# Nanobody edits against an actinomycete acyl-CoA thioesterase

The target was an acyl-CoA thioesterase from Actinomycetes, possibly one domain of the full protein.

Target sequence: MAFEAQIPMRWGDMDTYGHINNAVFVTYLEQARVAAFASRPTDQTGNRMLSSGIVVVEHTIRYRRQVPFSSTPLRAVLWIGEVKSASYTTHYELWNDSAQPPELAATASTILAPINFETGRPRRLTPEEREYLLSFTAPEGSD

Starting nanobody: EVQLVESGGGVVQPGGSLRLSCVASRIDFDEEYFAWYRQTPGNQRDWLATISPFGVKDYADSVKGRFTVSRDNAKNTVYLQMNSLRPEDTALYYCRDMLEDYWGQGTLVTVSS

This is the structural model for those sequences.
Amino acid sequence: MAFEAQIPMRWGDMDTYGHINNAVFVTYLEQARVAAFASRPTDQTGNRMLSSGIVVVEHTIRYRRQVPFSSTPLRAVLWIGEVKSASYTTHYELWNDSAQPPELAATASTILAPINFETGRPRRLTPEEREYLLSFTAPEGSD
Amino acid sequence: EVQLVESGGGVVQPGGSLRLSCVASRIDFDEEYFAWYRQTPGNQRDWLATISPFGVKDYADSVKGRFTVSRDNAKNTVYLQMNSLRPEDTALYYCRDMLEDYWGQGTLVTVSS
């Protein structure tokens, strides 16, 4: 099931023309991931899955419409796409719900990789982590 | 060049169902998001539903729970499934490419007993 979050805009996120700065969208993607994975289960050692050493490998962001500042949060829709042995891809749609009808502000993807926090070396996803990530399916799933 | 062609309109009794189709051509369909609108004589086009490239759906309150938007990217087609139709749903129905702002020519739906 795709995850949905409300991402508040901050007044300081605006550029001089009153639109959300393009670079700030990276922080919105992070907020969406934090919200989506807030309830992640613990592993067999009692640690929350995906909590120790996750690094961003790549962001791809396509900006579809400028977003003026609004007290209405952006609506982030997030799901997991490809899950490899040592990386996974998070996909997003960011919606401007202050527009009528709502406008698609951006689409994005993030490649993430687990590391061993102590050594900084790459590690594989556990079977439990893979199963958890695969629970975040695309909105329609049938395309 | 870009063309949106709606079909599936017709006459139906109240409480009936119809499925509208919108076939898009000469467009990067997988990257576009689409909406359905309707228009009665003398009025502006009313937004009904939107579907994103990845299938996120939004509905106007007037049709939520009765209408379902969907897409088949393999067929470059957007659908509107209309259930529990009412006389006030009688209108010309349009599909729209929201990024490039193209409109189809519309398909007529008449709900009458």

The target's site combined a strand surface, including Val77, Trp79, Glu93, Trp95 and Leu104, with a basic patch of Arg62, Arg64 and Arg65. Numbering runs sequentially along each chain, without an antibody scheme.

Each trial edited the parent, the best nanobody up to that point. All structures were modeled, so every effect on binding is a prediction.

## Valine 56 to isoleucine

This CDR2 edit was predicted to weaken binding severely. Val56 had rested against the target's Val77, Glu93, Trp95 and Pro139, but the isoleucine variant could not be placed reliably. An extra carbon may have crowded a snug position. Valine stayed.

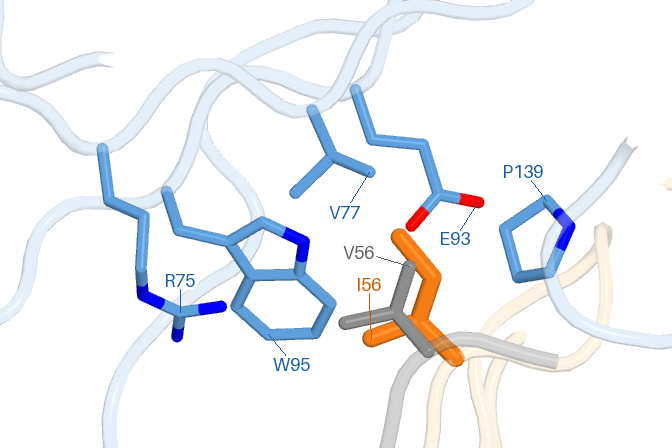
Valine 56 to isoleucine near target Val77, Glu93 and Trp95, with the old side chain gray, the new one orange and target residues blue. These views use one predicted model apiece and draw its polar contacts as dashes; only those that persist from model to model count as bonds in the text.

## Glycine 55 to glutamate

Predicted binding was reduced. Gly55, in CDR2, had only grazed the target's Pro139 and Glu140, and no dependable binding arrangement emerged with glutamate. Repulsion from Glu140 was a possible cause, and the edit was dropped.

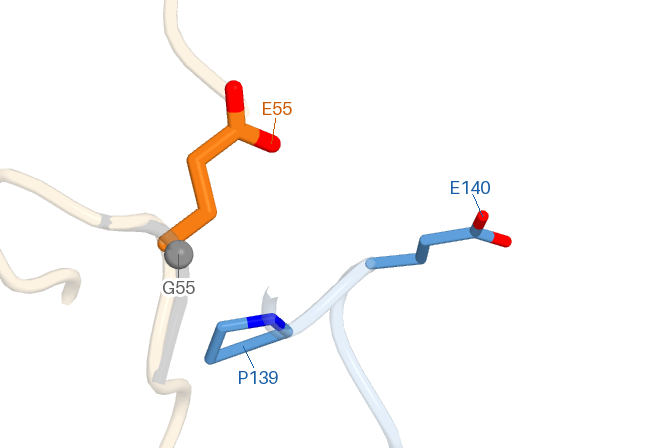
Glycine 55 to glutamate, with target Pro139 and Glu140.

## Glycine 55 to valine

Valine here was expected to help. Unlike glycine, it lay against the target's Val77 and Trp79, and its backbone hydrogen-bonded to Glu93. Covering this hydrophobic patch probably outweighed the contacts lost by binder Trp47 with target Pro102, and by binder Val56 with target Glu93 and Pro139. This design became the parent.

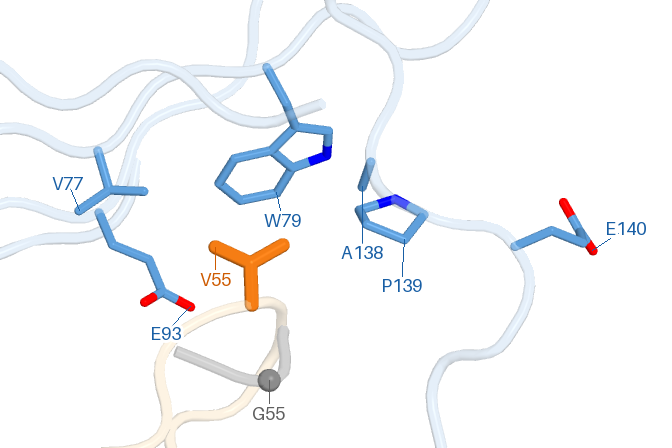
Glycine 55 to valine, with target Val77, Trp79 and Glu93.

## Glutamate 32 to serine and valine 56 to threonine

Together, these edits were predicted to strengthen binding. Position 32, in CDR1, had no lasting target contact with either residue. Thr56 gave up valine's contact with target Val77, stayed against Trp95, and hydrogen-bonded to Glu93 and Trp95. Threonine offers a hydroxyl within roughly valine's shape, a plausible advantage, but neither edit was tested alone. Both were carried forward.

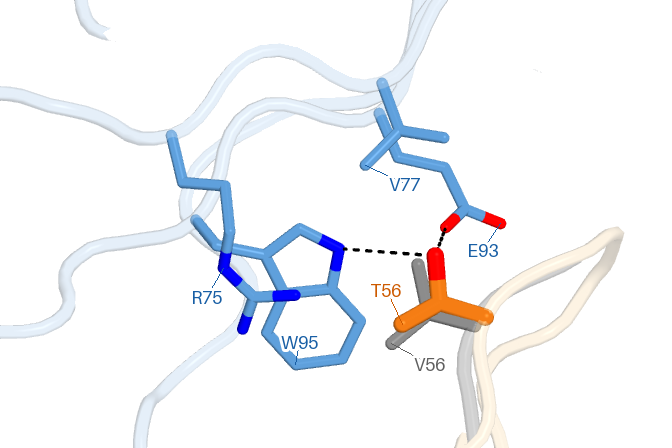
Valine 56 to threonine, with target Val77, Glu93 and Trp95.

## Proline 53 to aspartate

By the model, this variant was far less likely to bind. Pro53 had leaned on the target's Leu104, whereas the aspartate version had no trustworthy placement. A charge may have suited that nonpolar neighbor poorly, or CDR2 may have needed proline's rigidity. Proline was retained.

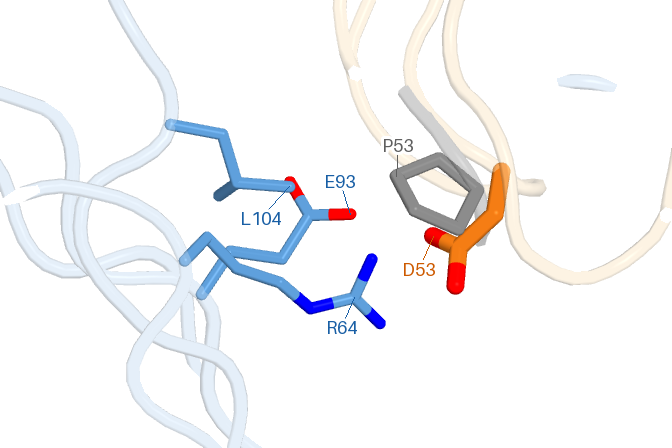
Proline 53 to aspartate, with target Arg64, Glu93 and Leu104.

## Isoleucine 51 to serine

Predicted binding was essentially unchanged. Neither residue at this CDR2 position touched the target consistently, which probably explained the indifference, although binder Thr50 lost contact with target Trp95. The parent stood.

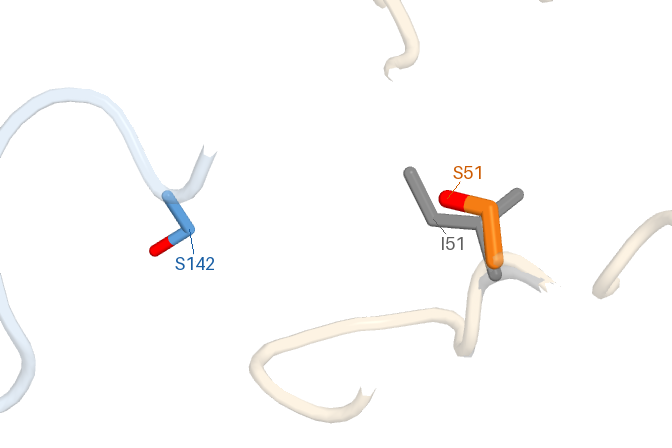
Isoleucine 51 to serine, with target Ser142.

## Tyrosine 33 to phenylalanine

This CDR1 edit was predicted to be highly damaging. Both rings sat against the target's Trp95 and Leu104, but only tyrosine hydrogen-bonded to the Leu104 backbone. The nanobody also shifted, and its Glu31 lost a salt bridge to target Arg62. The hydroxyl, the only group removed, appeared to hold the binder in register. Tyrosine stayed.

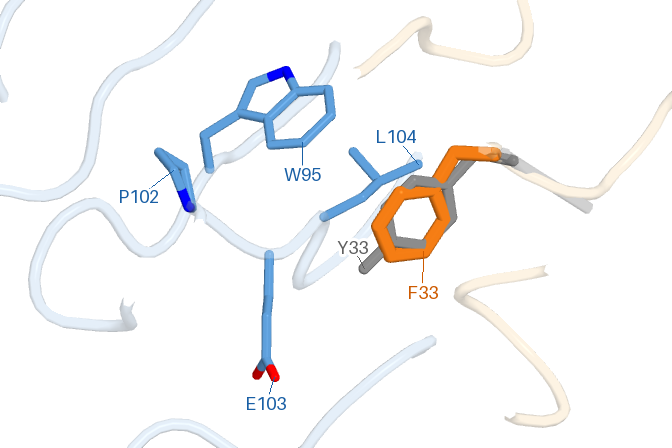
Tyrosine 33 to phenylalanine, with target Trp95 and Leu104.

## Leucine 99 to valine

The edit was predicted to be tolerated, without gain. Leu99, in CDR3, had lain along the target's Arg64, while the shorter valine merely brushed Arg64 and Arg65. Leucine's nonpolar contact thus seemed to contribute little. The parent was kept.

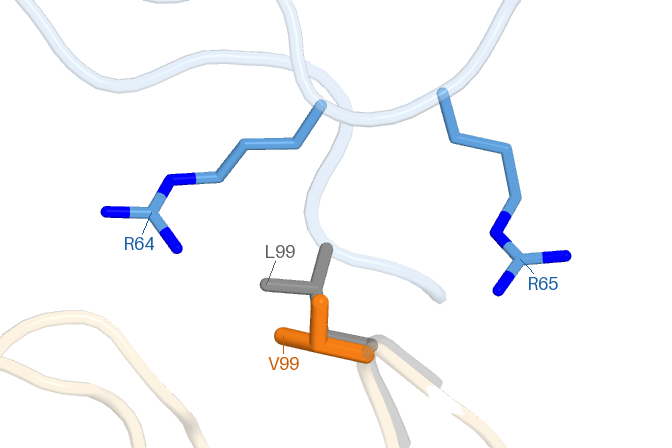
Leucine 99 to valine, with target Arg64 and Arg65.

## Leucine 99 to glutamine

Predicted binding was improved. Glutamine kept the contact with target Arg64 and added hydrogen bonds to its side chain and backbone, while the binder's backbone here bonded to Arg65. Binder Glu31 also settled against target Arg62. An amide probably suited this polar patch better than a hydrocarbon did. The design became the new parent.

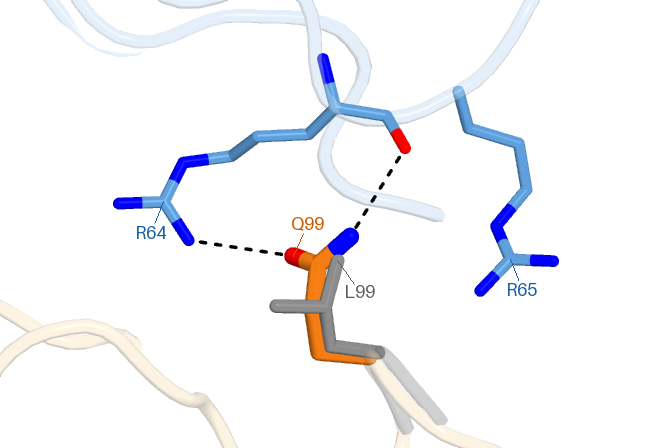
Leucine 99 to glutamine, with target Arg64 and Arg65.

## Tyrosine 33 to alanine

Alanine was expected to hurt. It scarcely reached target Leu104, losing tyrosine's hydrogen bond and the Trp95 contact. Binder Glu31 lost its packing with target Arg62 and its salt bridge to Arg64, and binder Gln99 its bond to the Arg64 backbone. Target Arg65 gained a salt bridge with binder Asp101 but came near the like-charged binder Arg96.

These changes again suggested that tyrosine anchored the interface, though they did not explain why alanine cost less than phenylalanine had in an earlier parent. The edit was discarded.

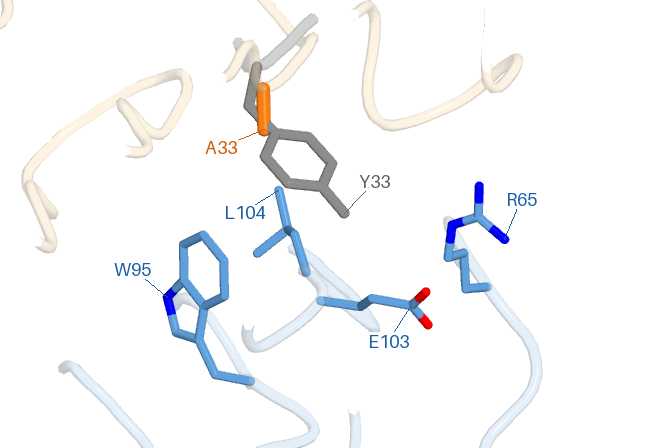
Tyrosine 33 to alanine, with target Arg65, Trp95 and Leu104.

## Glutamate 31 to phenylalanine

This CDR1 variant was about as likely to bind as the parent, by the model. Glutamate's salt bridges to target Arg62 and Arg64 disappeared, but the ring lay against both arginines and the backbone hydrogen bond to Arg64 survived. Aromatic rings can interact favorably with arginine, which may have compensated. Glutamate remained.

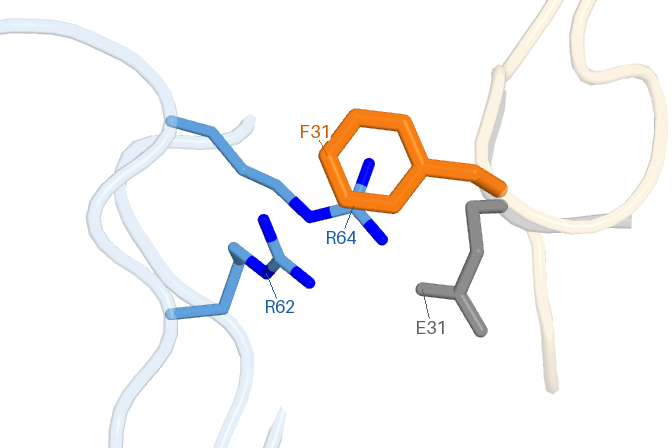
Glutamate 31 to phenylalanine, with target Arg62 and Arg64.

## Glutamate 31 to tyrosine

Tyrosine left predicted binding roughly unchanged. Like phenylalanine, it traded the salt bridges for ring contacts with target Arg62 and Arg64 and preserved the backbone bond. Its hydroxyl brought no evident benefit, and the edit was not adopted.

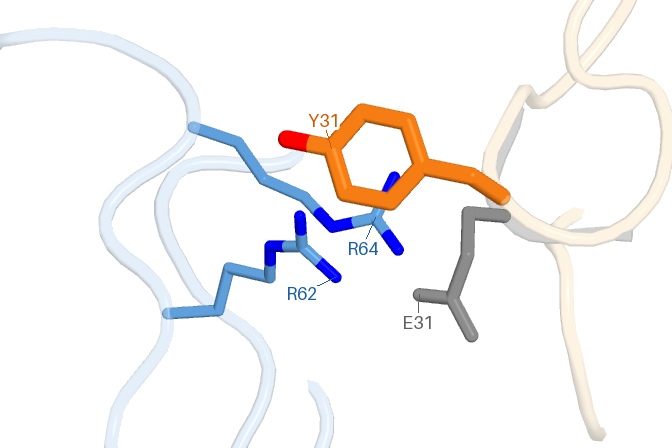
Glutamate 31 to tyrosine, with target Arg62 and Arg64.

## Proline 53 to isoleucine and phenylalanine 54 to leucine

The pair was predicted to weaken binding greatly. Ile53 kept proline's contact with target Leu104 and also reached Arg64. Leu54 retained Trp79 and the backbone bond to Glu93, but lacked phenylalanine's packing against Glu93 and Thr107. Binder Glu31 no longer rested on target Arg62. Losing the broad aromatic ring, proline's stiffness or both could have been responsible. Neither edit was kept.

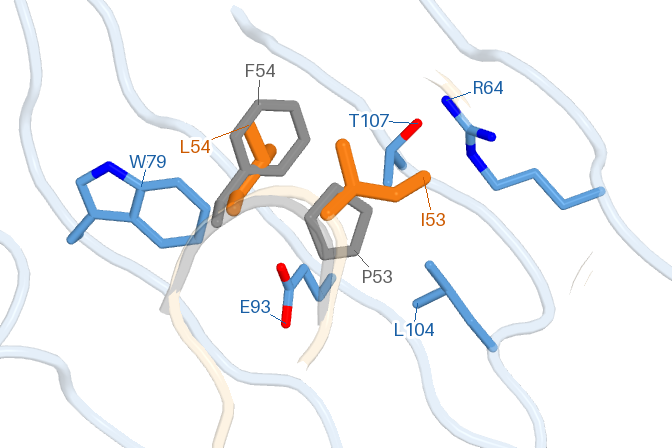
Proline 53 to isoleucine and phenylalanine 54 to leucine, with target Arg64, Trp79, Glu93, Leu104 and Thr107.

## Aspartate 28 to tyrosine and tyrosine 33 to histidine

These CDR1 edits were expected to hurt badly. Asp28 had skimmed target Arg62, and Tyr28 made no persistent contact. His33 still touched target Trp95 and Leu104 but missed the hydrogen bond to the Leu104 backbone. Binder Glu31 lost its Arg62 packing and Arg64 salt bridge, while binder Asp101 paired with target Arg65. The missing hydrogen bond echoed the other position 33 variants, though Tyr28 may have shared the blame. Both were dropped.

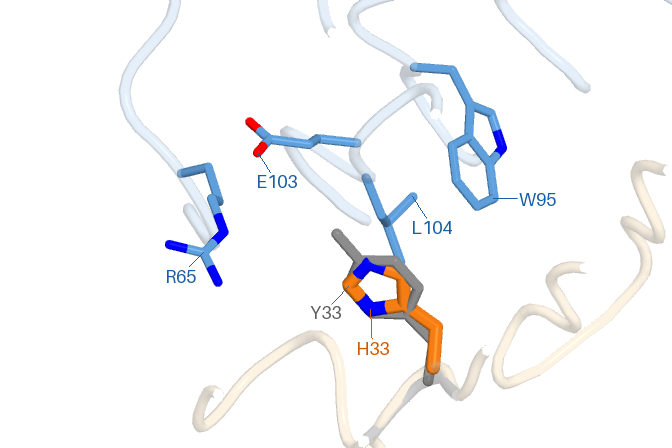
Tyrosine 33 to histidine, with target Arg65, Trp95 and Leu104.

## Glutamine 99 to tryptophan

Predicted binding was reduced with tryptophan. It lay against target Arg64 and kept the backbone bond to Arg65, but lost glutamine's hydrogen bonds to Arg64. Binder Glu31 also lost its packing on target Arg62. Bulk apparently could not replace the polar contacts, so glutamine stayed.

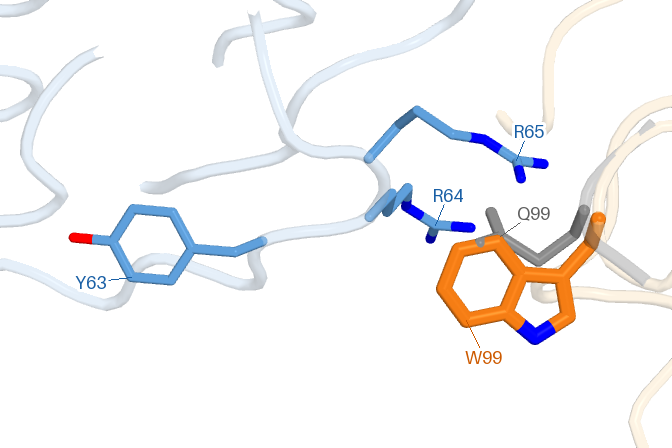
Glutamine 99 to tryptophan, with target Tyr63, Arg64 and Arg65.

## The final design

The best design carried glutamate 32 to serine, glycine 55 to valine, valine 56 to threonine and leucine 99 to glutamine. Its predicted binding was greatly improved over the start, and its interface was modeled with confidence.

Final nanobody: EVQLVESGGGVVQPGGSLRLSCVASRIDFDESYFAWYRQTPGNQRDWLATISPFVTKDYADSVKGRFTVSRDNAKNTVYLQMNSLRPEDTALYYCRDMQEDYWGQGTLVTVSS

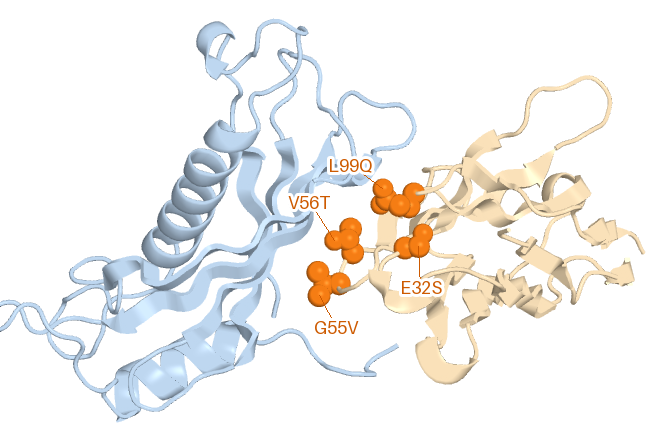
The whole final complex, with the target pale blue, the binder pale orange and side chains differing from the start as orange spheres.

## What the predictions favored

On the target's strands, the predictions favored a tyrosine at binder position 33, with its ring on Trp95 and Leu104 and its hydroxyl reaching the Leu104 backbone. In CDR2 they favored keeping Pro53 and Phe54, a compact hydrophobic residue at 55 against target Val77 and Trp79, and, less certainly, a small hydroxyl-bearing residue at 56 beside target Glu93 and Trp95. Binder Ser52 bonded to target Glu93 and binder Asp58 paired with target Arg75, but neither was varied.

At the target's arginine patch, the predictions preferred a hydrogen-bonding amide at binder position 99, while position 31 accepted either glutamate or an aromatic ring. The binder changes to avoid were replacing Tyr33, acidic residues at 53 or 55, isoleucine at 56, tryptophan at 99, and the combination of Ile53 with Leu54.